An antibody Fv against a ficolin-2-like protein

The starting design is an antibody Fv whose heavy and light chains meet a largely loop-built surface of a ficolin-2-like protein. Residues are numbered sequentially along each chain, without an antibody numbering scheme. All structures and binding effects described here are computed, not measured.

Target: MVYPRDNLGGFLVFCDMDTDGGGWTVFQRRQDGTVDFYRGWADYKTGFPSNLNGEFWLGNDNLYRLAVQKVYRLRVDLEDVEGNTAYAAYDTFAISPESQNYKLHIGTYSGTAGDSLMLHDGKPFSTKDRDNDDRTYSCAQSHKGAWWYTSCHYSNLNGLYHLGTHGSFADGVIWYHWKGHNYSLKRTEMKIRPAP

Starting design: VH: QVQLLESGAVLARPGTSVKISCKASGFTFTNSWTHWVKQRPGQGLEWIGGNNPENGKTMYDPKFQGRVTITADTSTSTVFMELSSLRSEDTAVYYCARFDPYGNLYWGQGTLVTVSS VL: DIQMTQSPSSLSASVGDRVTITCKASQDLIYLDSWYQQKPEKAPKSLIYYTSYLVDGVPSRFSGSGSGTDYTLTISSLQPEDFATYYCLQDNYLPLTFGGGTKVEIK

A model of the two together, with the target as the first chain:
């Protein structure tokens, strides 16, 4: 249970106390394909499902309430179907409120997975029913996910759970600079921790 | 079945206006822009402009700015292009084009506009 | 605006030849939106989308590849119906921009 300083009450979070010294709040997990991530704006706003022990999205409102409190940093942990792991880290992380469509703000990249998120810096969030991307058609509908799409993406961690190589273009759980647009990852976690 | 059907050929005099149409079927009309492109005889394509029917946003190539108006009627799934102050170099085939959500590009059959005195 | 530079502007080839056409963008693209074919007095016909995916009904002798600024259309064994002009197109950023075309002529 986390209680932001905005006096709007608390909400449950999942904490990773093991990775890189611990203290991470997880806001996204993919691991088994049991949760449908091809959802609308309302679901991404509030979060889904209520159980944080499996796959989930914390909710853009909840994420905003956490991230606005302090300077946070972002870590993205990735695993392919063969068990190989990689990560990306960004020394700052924030999103704008819903009135600015949860626009992404990230800092300097480090890690082993390659930088598949900096393209999305400064971009608003899009869902299948709310198109804020840079294309003349819906990236969320084309790539079956929800993300800070541009024209369209180098990452798509909320995409379809294809699990490994897939023929459909770029609609899986994607981190382009690690495995390309046609490889869907087995496990992801997106997590934030206050900067030092 | 996806289809873009344009209106028929037009013969016009210099200085007048023409309005041509593009009716979409087999699409969700509001989920992508409709583009208009020009092709003069023996030449490649050039973009005129486009319209997002979801929100009415339009964009025009500067070469056509002030002479072109692109509009949409969502109730009939039809996009229109009106070109004014016609000149002889406006003699061309005009195509509408749209992407579907899967990135496929569809073309209308083309509308010949002939500008002669 | 993204400039699309296509080469060659024309080529002569025989039935059965392998044909390669290139398209260079003035800045990185995430993917190339289309390769299309056009014959005289006909509407354009889309061949490839997402850099390398065939439009339904397009023969497998057509293929696309590339990344960043450099993209290629290949016809592995040219057929009589393939003599046409070929263009690339990008919609990563408006305005839509087109390559200058490659006319493939019979030798």
């Amino acid at each position: 249970m986390v209680y932001p300083r905005d006096n709007l009450g608390g909400f449950l979070v999942f904490c990773d106390m093991d990775t890189d010294g611990g203290g991470w709040t997880v806001f996204q997990r993919r691991q088994d394909g049991t949760v449908d991530f091809y959802r609308g704006w309302a679901d991404y706003k509030t979060g889904f499902p209520s159980n944080l022990n499996g796959e989930f999205w914390l909710g853009n409102d909840n994420l905003y309430r956490l991230a606005v409190q302090k300077v946070y940093r972002l870590r993205v942990d990735l695993e392919d179907v063969e068990g190989n792991t990689a990560y990306a880290a960004y020394d700052t992380f924030a999103i704008s409120p819903e009135s600015q469509n949860y626009k992404l703000h990230i800092g300097t990249y480090s890690g082993t997975a390659g930088d598949s998120l900096m393209l999305h810096d400064g971009k608003p969030f899009s869902t299948k029913d709310r198109d804020n991307d840079d294309r003349t058609y819906s990236c969320a509908q084309s790539h079956k996910g929800a993300w800070w799409y541009t024209s369209c993406h180098y990452s798509n961690l909320n995409g379809l759970y294809h699990l490994g190589t897939h023929g459909s273009f770029a609609d899986g759980v994607i981190w382009y600079h690690w495995k390309g647009h046609n490889y869907s990852l087995k496990r992801t976690e997106m997590k934030i921790r206050p900067a030092p | 079945q996806v289809q873009l059907l344009e209106s028929g050929a037009v013969l016009a005099r210099p200085g007048t206006s023409v309005k041509i149409s593009c009716k979409a079927s087999g699409f969700t009309f509001t989920n992508s822009w409709t583009h208009w492109v020009k092709q003069r005889p023996g030449q490649g394509l050039e973009w005129i402009g486009g319209n997002n029917p979801e929100n009415g946003k339009t964009m025009y190539d500067p070469k056509f700015q002030g002479r072109v108006t692109i509009t949409a009627d969502t109730s009939t799934s039809t996009v229109f292009m009106e070109l004014s102050s016609l000149r002889s170099e406006d003699t061309a085939v005009y195509y509408c084009a749209r992407f579907d959500p899967y990135g496929n590009l569809y073309w209308g059959q083309g509308t010949l506009v002939t500008v002669s005195s | 605006d993204i400039q699309m530079t296509q080469s060659p502007s024309s080529l002569s080839a025989s039935v059965g030849d392998r044909v390669t056409i290139t398209c260079k963008a003035s800045q990185d693209l995430i993917y190339l939106d289309s390769w299309y074919q056009q014959k005289p007095e006909k509407a354009p016909k889309s061949l490839i989308y997402y850099t390398s995916y065939l439009v339904d009904g397009v023969p497998s002798r057509f293929s696309g590849s590339g990344s960043g600024t450099d993209y290629t259309l290949t016809i592995s064994s040219l057929q009589p119906e393939d003599f046409a002009t070929y263009y690339c197109l990008q919609d990563n950023y408006l305005p839509l921009t087109f390559g200058g075309g490659t006319k493939v002529e019979i030798k």

Both chains close around the target loop spanning Arg135 to Tyr137. Heavy Trp33 and His35 and light Asp91 hydrogen-bond to Thr136, heavy Ser32 and Phe99 rest against Tyr137, and light Asp33 forms a salt bridge with Arg135. Farther out, light Ile30 lies against target Leu119 and Tyr154, while light Tyr31, Tyr50 and Tyr53 gather around target Phe169.

The first variant combines heavy S32F with light N92T, and predicted binding is reduced. Ser32 lies against target Tyr137, and Asn92 makes a backbone hydrogen bond to target Ser151. Phenylalanine may crowd the first site, or branched threonine may disturb the second, but the variant cannot be placed reliably enough to tell.

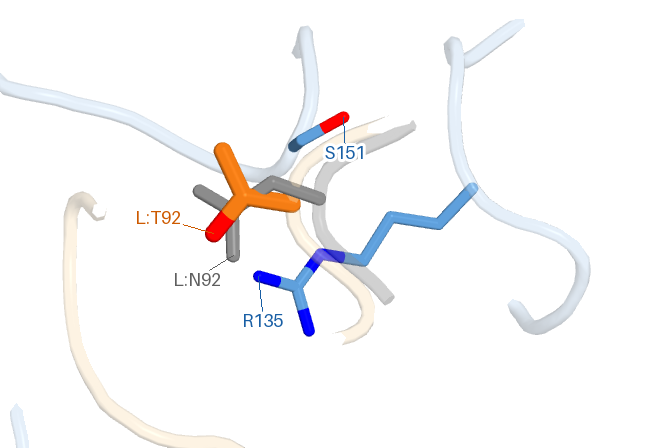
Light N92T near target Arg135 and Ser151, with the old side chain gray, the new one orange and target residues blue. These views use one predicted model apiece and draw its polar contacts as dashes; the text follows the consensus of the predictions, so the two can differ.

With heavy E54H and light Y31L and N92Y, predicted affinity decreases. Replacing Glu54 removes a negative charge near target Asp131, which ought to help. Leucine, however, cannot reproduce the hydrogen bond from Tyr31 to target Tyr137 or its flat face against Arg135 and Phe169, and Tyr92 adds bulk near Ser151. The binding geometry is uncertain, so these costs are only inferred.

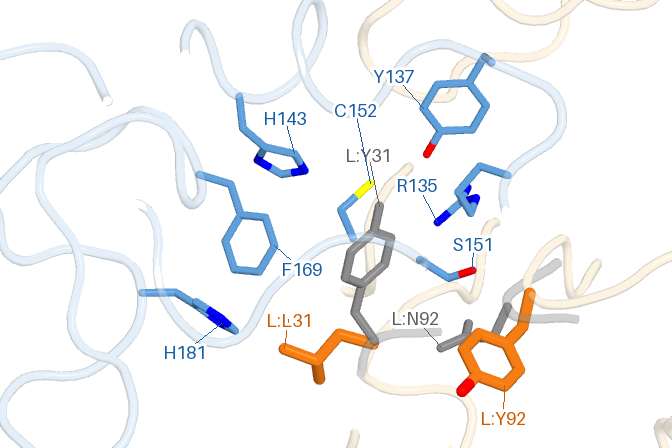
Light Y31L and N92Y with target residues including Arg135, Tyr137, Ser151 and Phe169.

Heavy P101S and G103D together are predicted to strengthen binding greatly. Ser101 keeps the backbone hydrogen bond that proline makes to target Ser142. Where Gly103 only grazes target Tyr137, aspartate lies against the ring, hydrogen-bonds to it and forms a salt bridge with Arg135. Light Tyr31 also gains a hydrogen bond to Arg135, and light Tyr93 engages target Asp134 and Thr150. A carboxylate suits these hydrogen-bond donors and is the likelier source of the gain, although it is not tested alone. This variant becomes the best design so far.

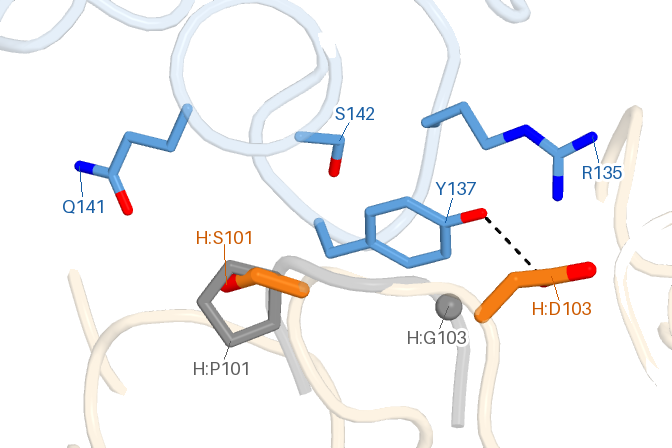
Heavy P101S and G103D beside target Arg135, Tyr137, Gln141 and Ser142.

A variant carrying heavy W33L and light Y53W and Y93W is expected to be a much weaker binder. Trp33 covers target Thr136 and pairs with its backbone, Tyr53 hydrogen-bonds to Gly167, Phe169 and Asn182, and Tyr93 to Thr150. No dependable complex emerges. Leucine offers less surface and tryptophan lacks tyrosine's hydroxyl, either of which could matter.

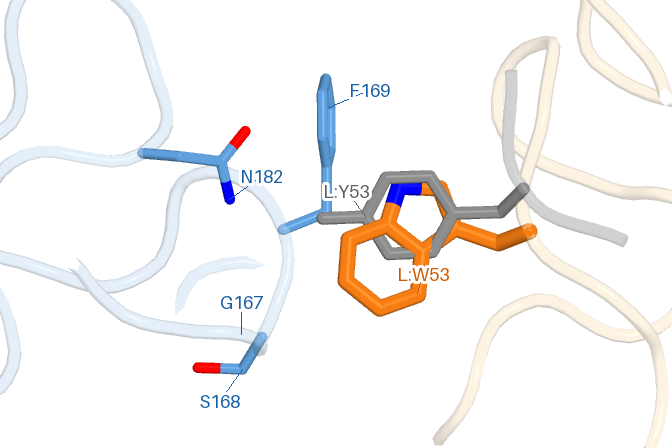
Light Y53W beside target Gly167, Ser168, Phe169 and Asn182.

Heavy F99I with light D33E and Y50P sharply reduces predicted binding. The substitutions remove one aromatic ring from target Tyr137 and another from His143 and Phe169. Glutamate keeps the charge that pairs with Arg135 but has a longer reach, and proline may distort its loop. With the variant's position unresolved, the blame cannot be assigned.

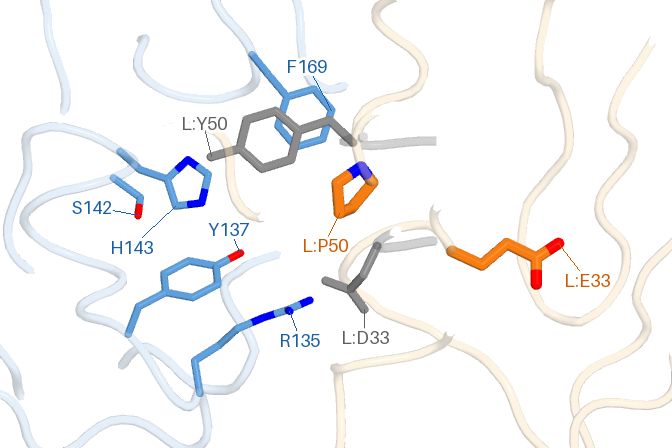
Light Y50P and D33E, laid onto the earlier design's pose, near target Arg135, Tyr137, His143 and Phe169.

The pair heavy F99Y and light Y93S is predicted to bind more tightly. Tyr99 preserves the ring contact with target Tyr137, whereas Ser93 gives up the contacts with Asp134, Thr150 and Ser151. Heavy Asp103 gains a hydrogen bond to target Ser142 as heavy Ser101 loses its own, and the salt bridge from Asp103 is no longer evident. Heavy Tyr102 loses a hydrogen bond to target Lys144, and heavy Glu54 no longer sits close to the like-charged Asp131. These mixed changes do not clearly explain the gain. Both substitutions are carried forward.

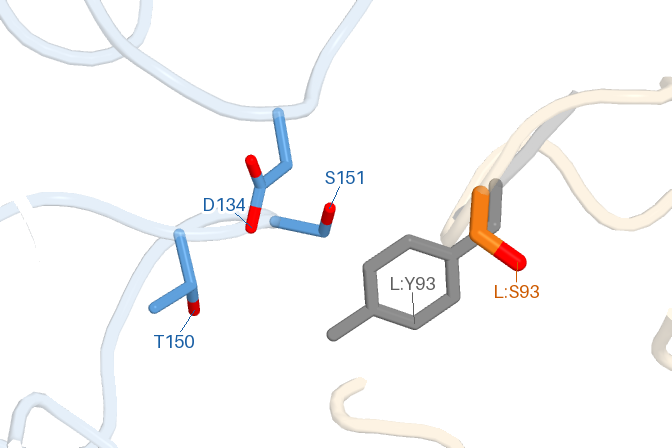
Light Y93S near target Asp134, Thr150 and Ser151.

Predicted affinity falls steeply with heavy Y99L and light Y53L and S93T. Ser93 has no lasting contact to lose, but the leucines replace the ring on target Tyr137 and the tyrosine that lies on Phe169 and hydrogen-bonds to Gly167 and Asn182. The complex is again poorly defined, suggesting that hydrophobicity alone may not suffice at one or both sites.

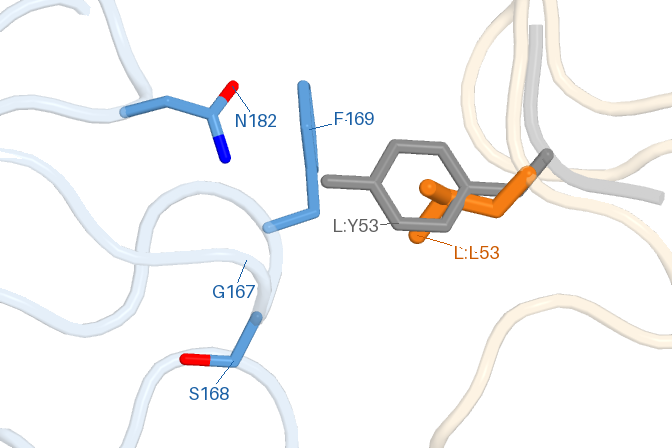
Light Y53L beside target Gly167, Ser168, Phe169 and Asn182.

Heavy N31L and D103A are predicted to weaken binding greatly. Leu31 settles against target Gln141, which asparagine only brushes. Ala103 still touches Tyr137 but cannot hydrogen-bond to Ser142. Light Tyr50 and Asn92 pick up contacts with target His143 and Arg135, respectively, yet these apparently do not compensate. The missing carboxylate is a plausible cause.

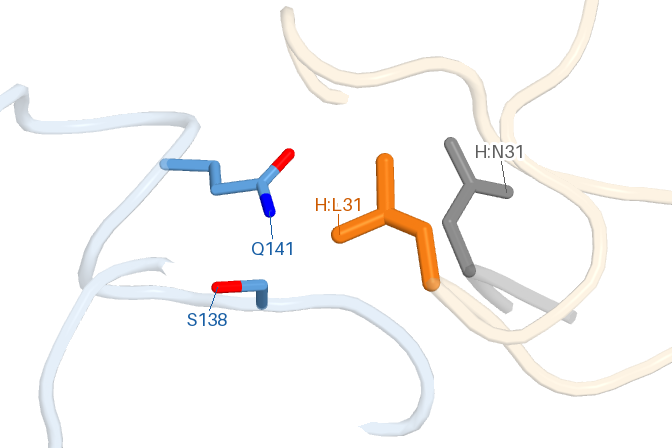
Heavy N31L next to target Ser138 and Gln141.

When light D91T is paired with light N92S, predicted binding is strongly reduced. Asp91 hydrogen-bonds to target Thr136 and, through a backbone contact, to Arg135, while Asn92 bonds to Ser151. The variant finds no well-defined position. Threonine, neutral and branched, may be a poor replacement for aspartate at the center of the interface.

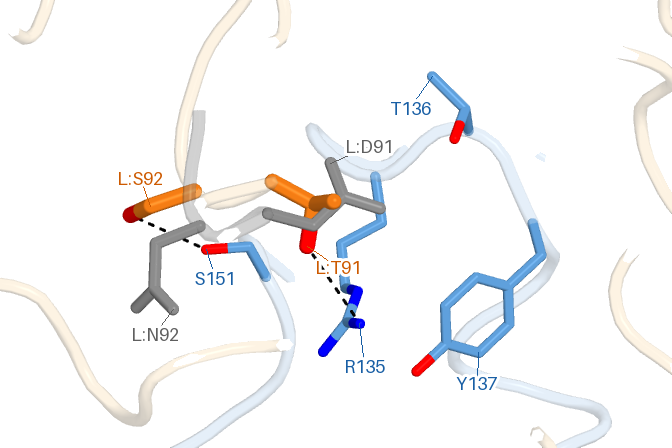
Light D91T and N92S with target Arg135, Thr136, Tyr137 and Ser151.

Heavy N31V and S32Y give a design expected to be a weaker binder. Valine, like asparagine, only skims the target near Ser138 and Gln141, and Tyr32 lies against Tyr137 as serine does. The larger side chain adds no new partner, but the contacts do not explain the decline.

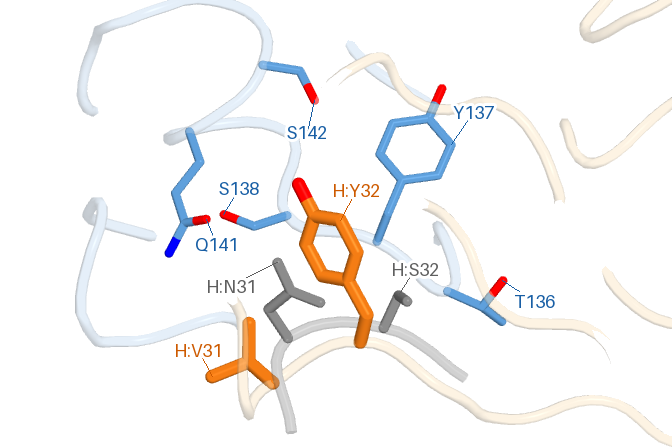
Heavy S32Y and N31V near target Thr136, Tyr137, Ser138 and Gln141.

Light Y31S and D33S cause a large decrease in predicted affinity. Tyr31 lies against target Arg135 and Phe169 and hydrogen-bonds to Tyr137, while Asp33 supplies the countercharge for Arg135. Serines provide neither the ring nor the charge, which probably explains why no convincing complex forms.

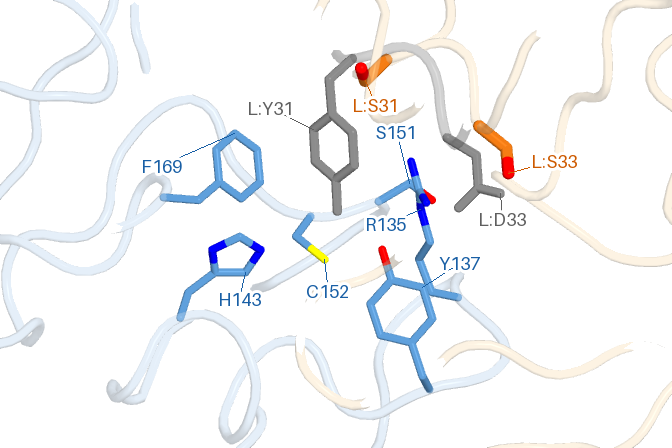
Light Y31S and D33S with target residues including Arg135, Tyr137 and Phe169.

A variant with heavy D103T and light Y53E is predicted to bind far more weakly. Thr103 retains both the contact with target Tyr137 and the hydrogen bond to Ser142. Glu53, in contrast, loses the hydrogen bonds to Gly167 and Asn182 and hardly reaches Phe169, although light Tyr50 gains contact with His143. The contacts point to the loss of Tyr53, though the missing charge at heavy 103 may contribute.

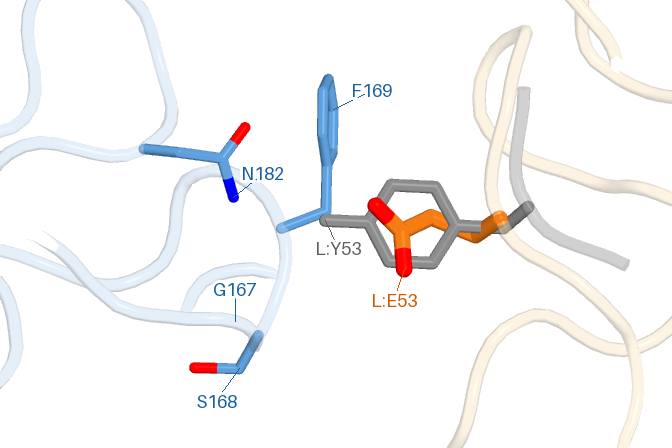
Light Y53E beside target Gly167, Ser168, Phe169 and Asn182.

Combining heavy S32G and D103G with light N92S reduces predicted binding. Gly32 keeps only a glancing contact with target Tyr137, and Gly103 loses both Tyr137 and Ser142. Ser92 preserves the backbone hydrogen bond to Ser151. Meanwhile light Asp28 gains a hydrogen bond and close contact with target Tyr154, and light Leu29 a backbone hydrogen bond to Arg135. The heavy-chain losses seem to outweigh these gains.

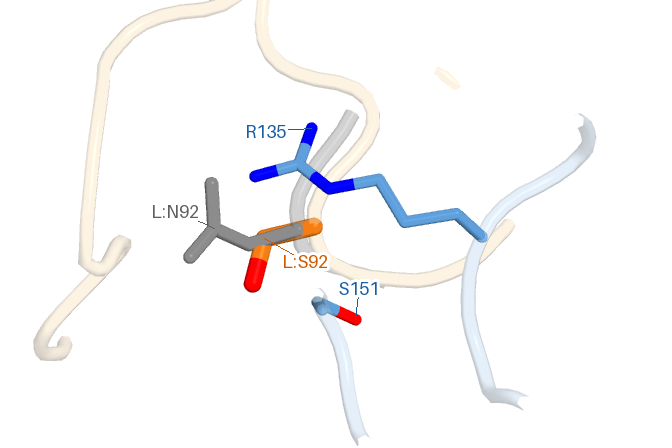
Light N92S near target Arg135 and Ser151.

With heavy N104I and light L29I and N92S, predicted binding is improved. Neither asparagine nor isoleucine at heavy 104 holds a contact with the target. Ile29 makes a backbone hydrogen bond to target Arg135, whereas leucine in the best design so far only grazes Tyr154, and Ser92 keeps the bond to Ser151. Light Asp28 engages Tyr154, and light Ile30 extends its contacts to His153. The gains at positions 28 and 29 also appear in the preceding variant, which shares only N92S, so the smaller serine may let the neighboring loop settle against the target. All three substitutions are kept.

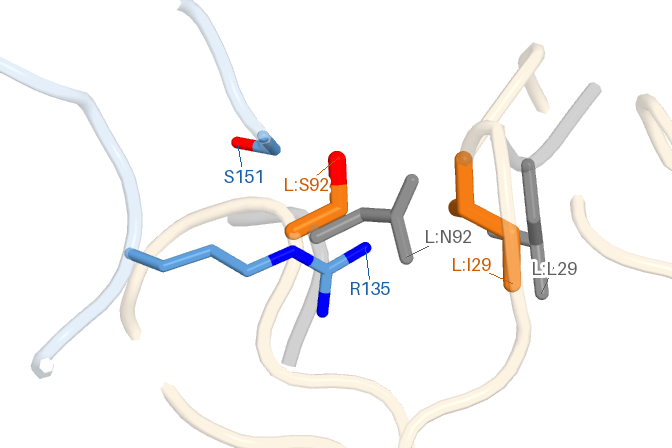
Light N92S and L29I near target Arg135 and Ser151.

This variant is the best overall, with a confidently modelled interface and much tighter predicted binding than the starting design. It carries heavy F99Y, P101S, G103D and N104I and light L29I, N92S and Y93S.

Final design: VH: QVQLLESGAVLARPGTSVKISCKASGFTFTNSWTHWVKQRPGQGLEWIGGNNPENGKTMYDPKFQGRVTITADTSTSTVFMELSSLRSEDTAVYYCARYDSYDILYWGQGTLVTVSS VL: DIQMTQSPSSLSASVGDRVTITCKASQDIIYLDSWYQQKPEKAPKSLIYYTSYLVDGVPSRFSGSGSGTDYTLTISSLQPEDFATYYCLQDSSLPLTFGGGTKVEIK

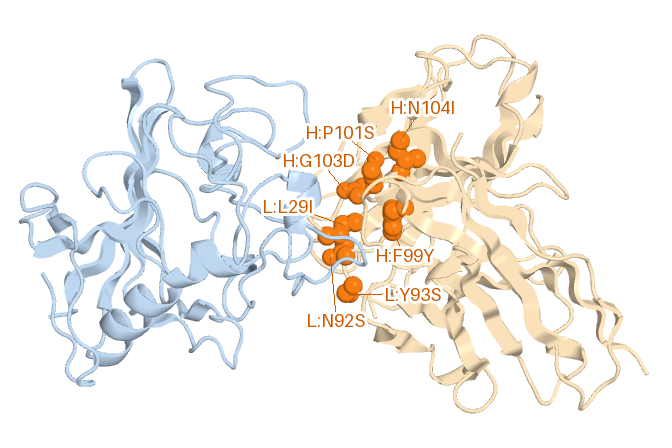
The whole final complex, with the target pale blue, the binder pale orange and side chains that differ from the start as orange spheres.

The predictions favor a binder that encloses target Arg135, Thr136 and Tyr137 with short acidic side chains and aromatic rings. Light Asp33 and Tyr31 hold Arg135, heavy Trp33 and His35 and light Asp91 hold Thr136, and heavy Asp103 links Tyr137 to Ser142, with tyrosine or phenylalanine at heavy 99 alongside. Target Phe169 is best met by light tyrosines at 31, 50 and 53, the last also hydrogen-bonding to Gly167 and Asn182. The patch around target Leu119, Ser151 and Tyr154 suits hydrophobic light Ile30, with Asp28 at its edge and a small serine at light 92.

The predictions disfavor variants that replace these rings or aspartates, or that put bulky aromatics at heavy 32 or light 92. The ring at light 93, by contrast, appears dispensable. Because every variant changes several residues at once, these preferences are firmer for the combinations than for any single position.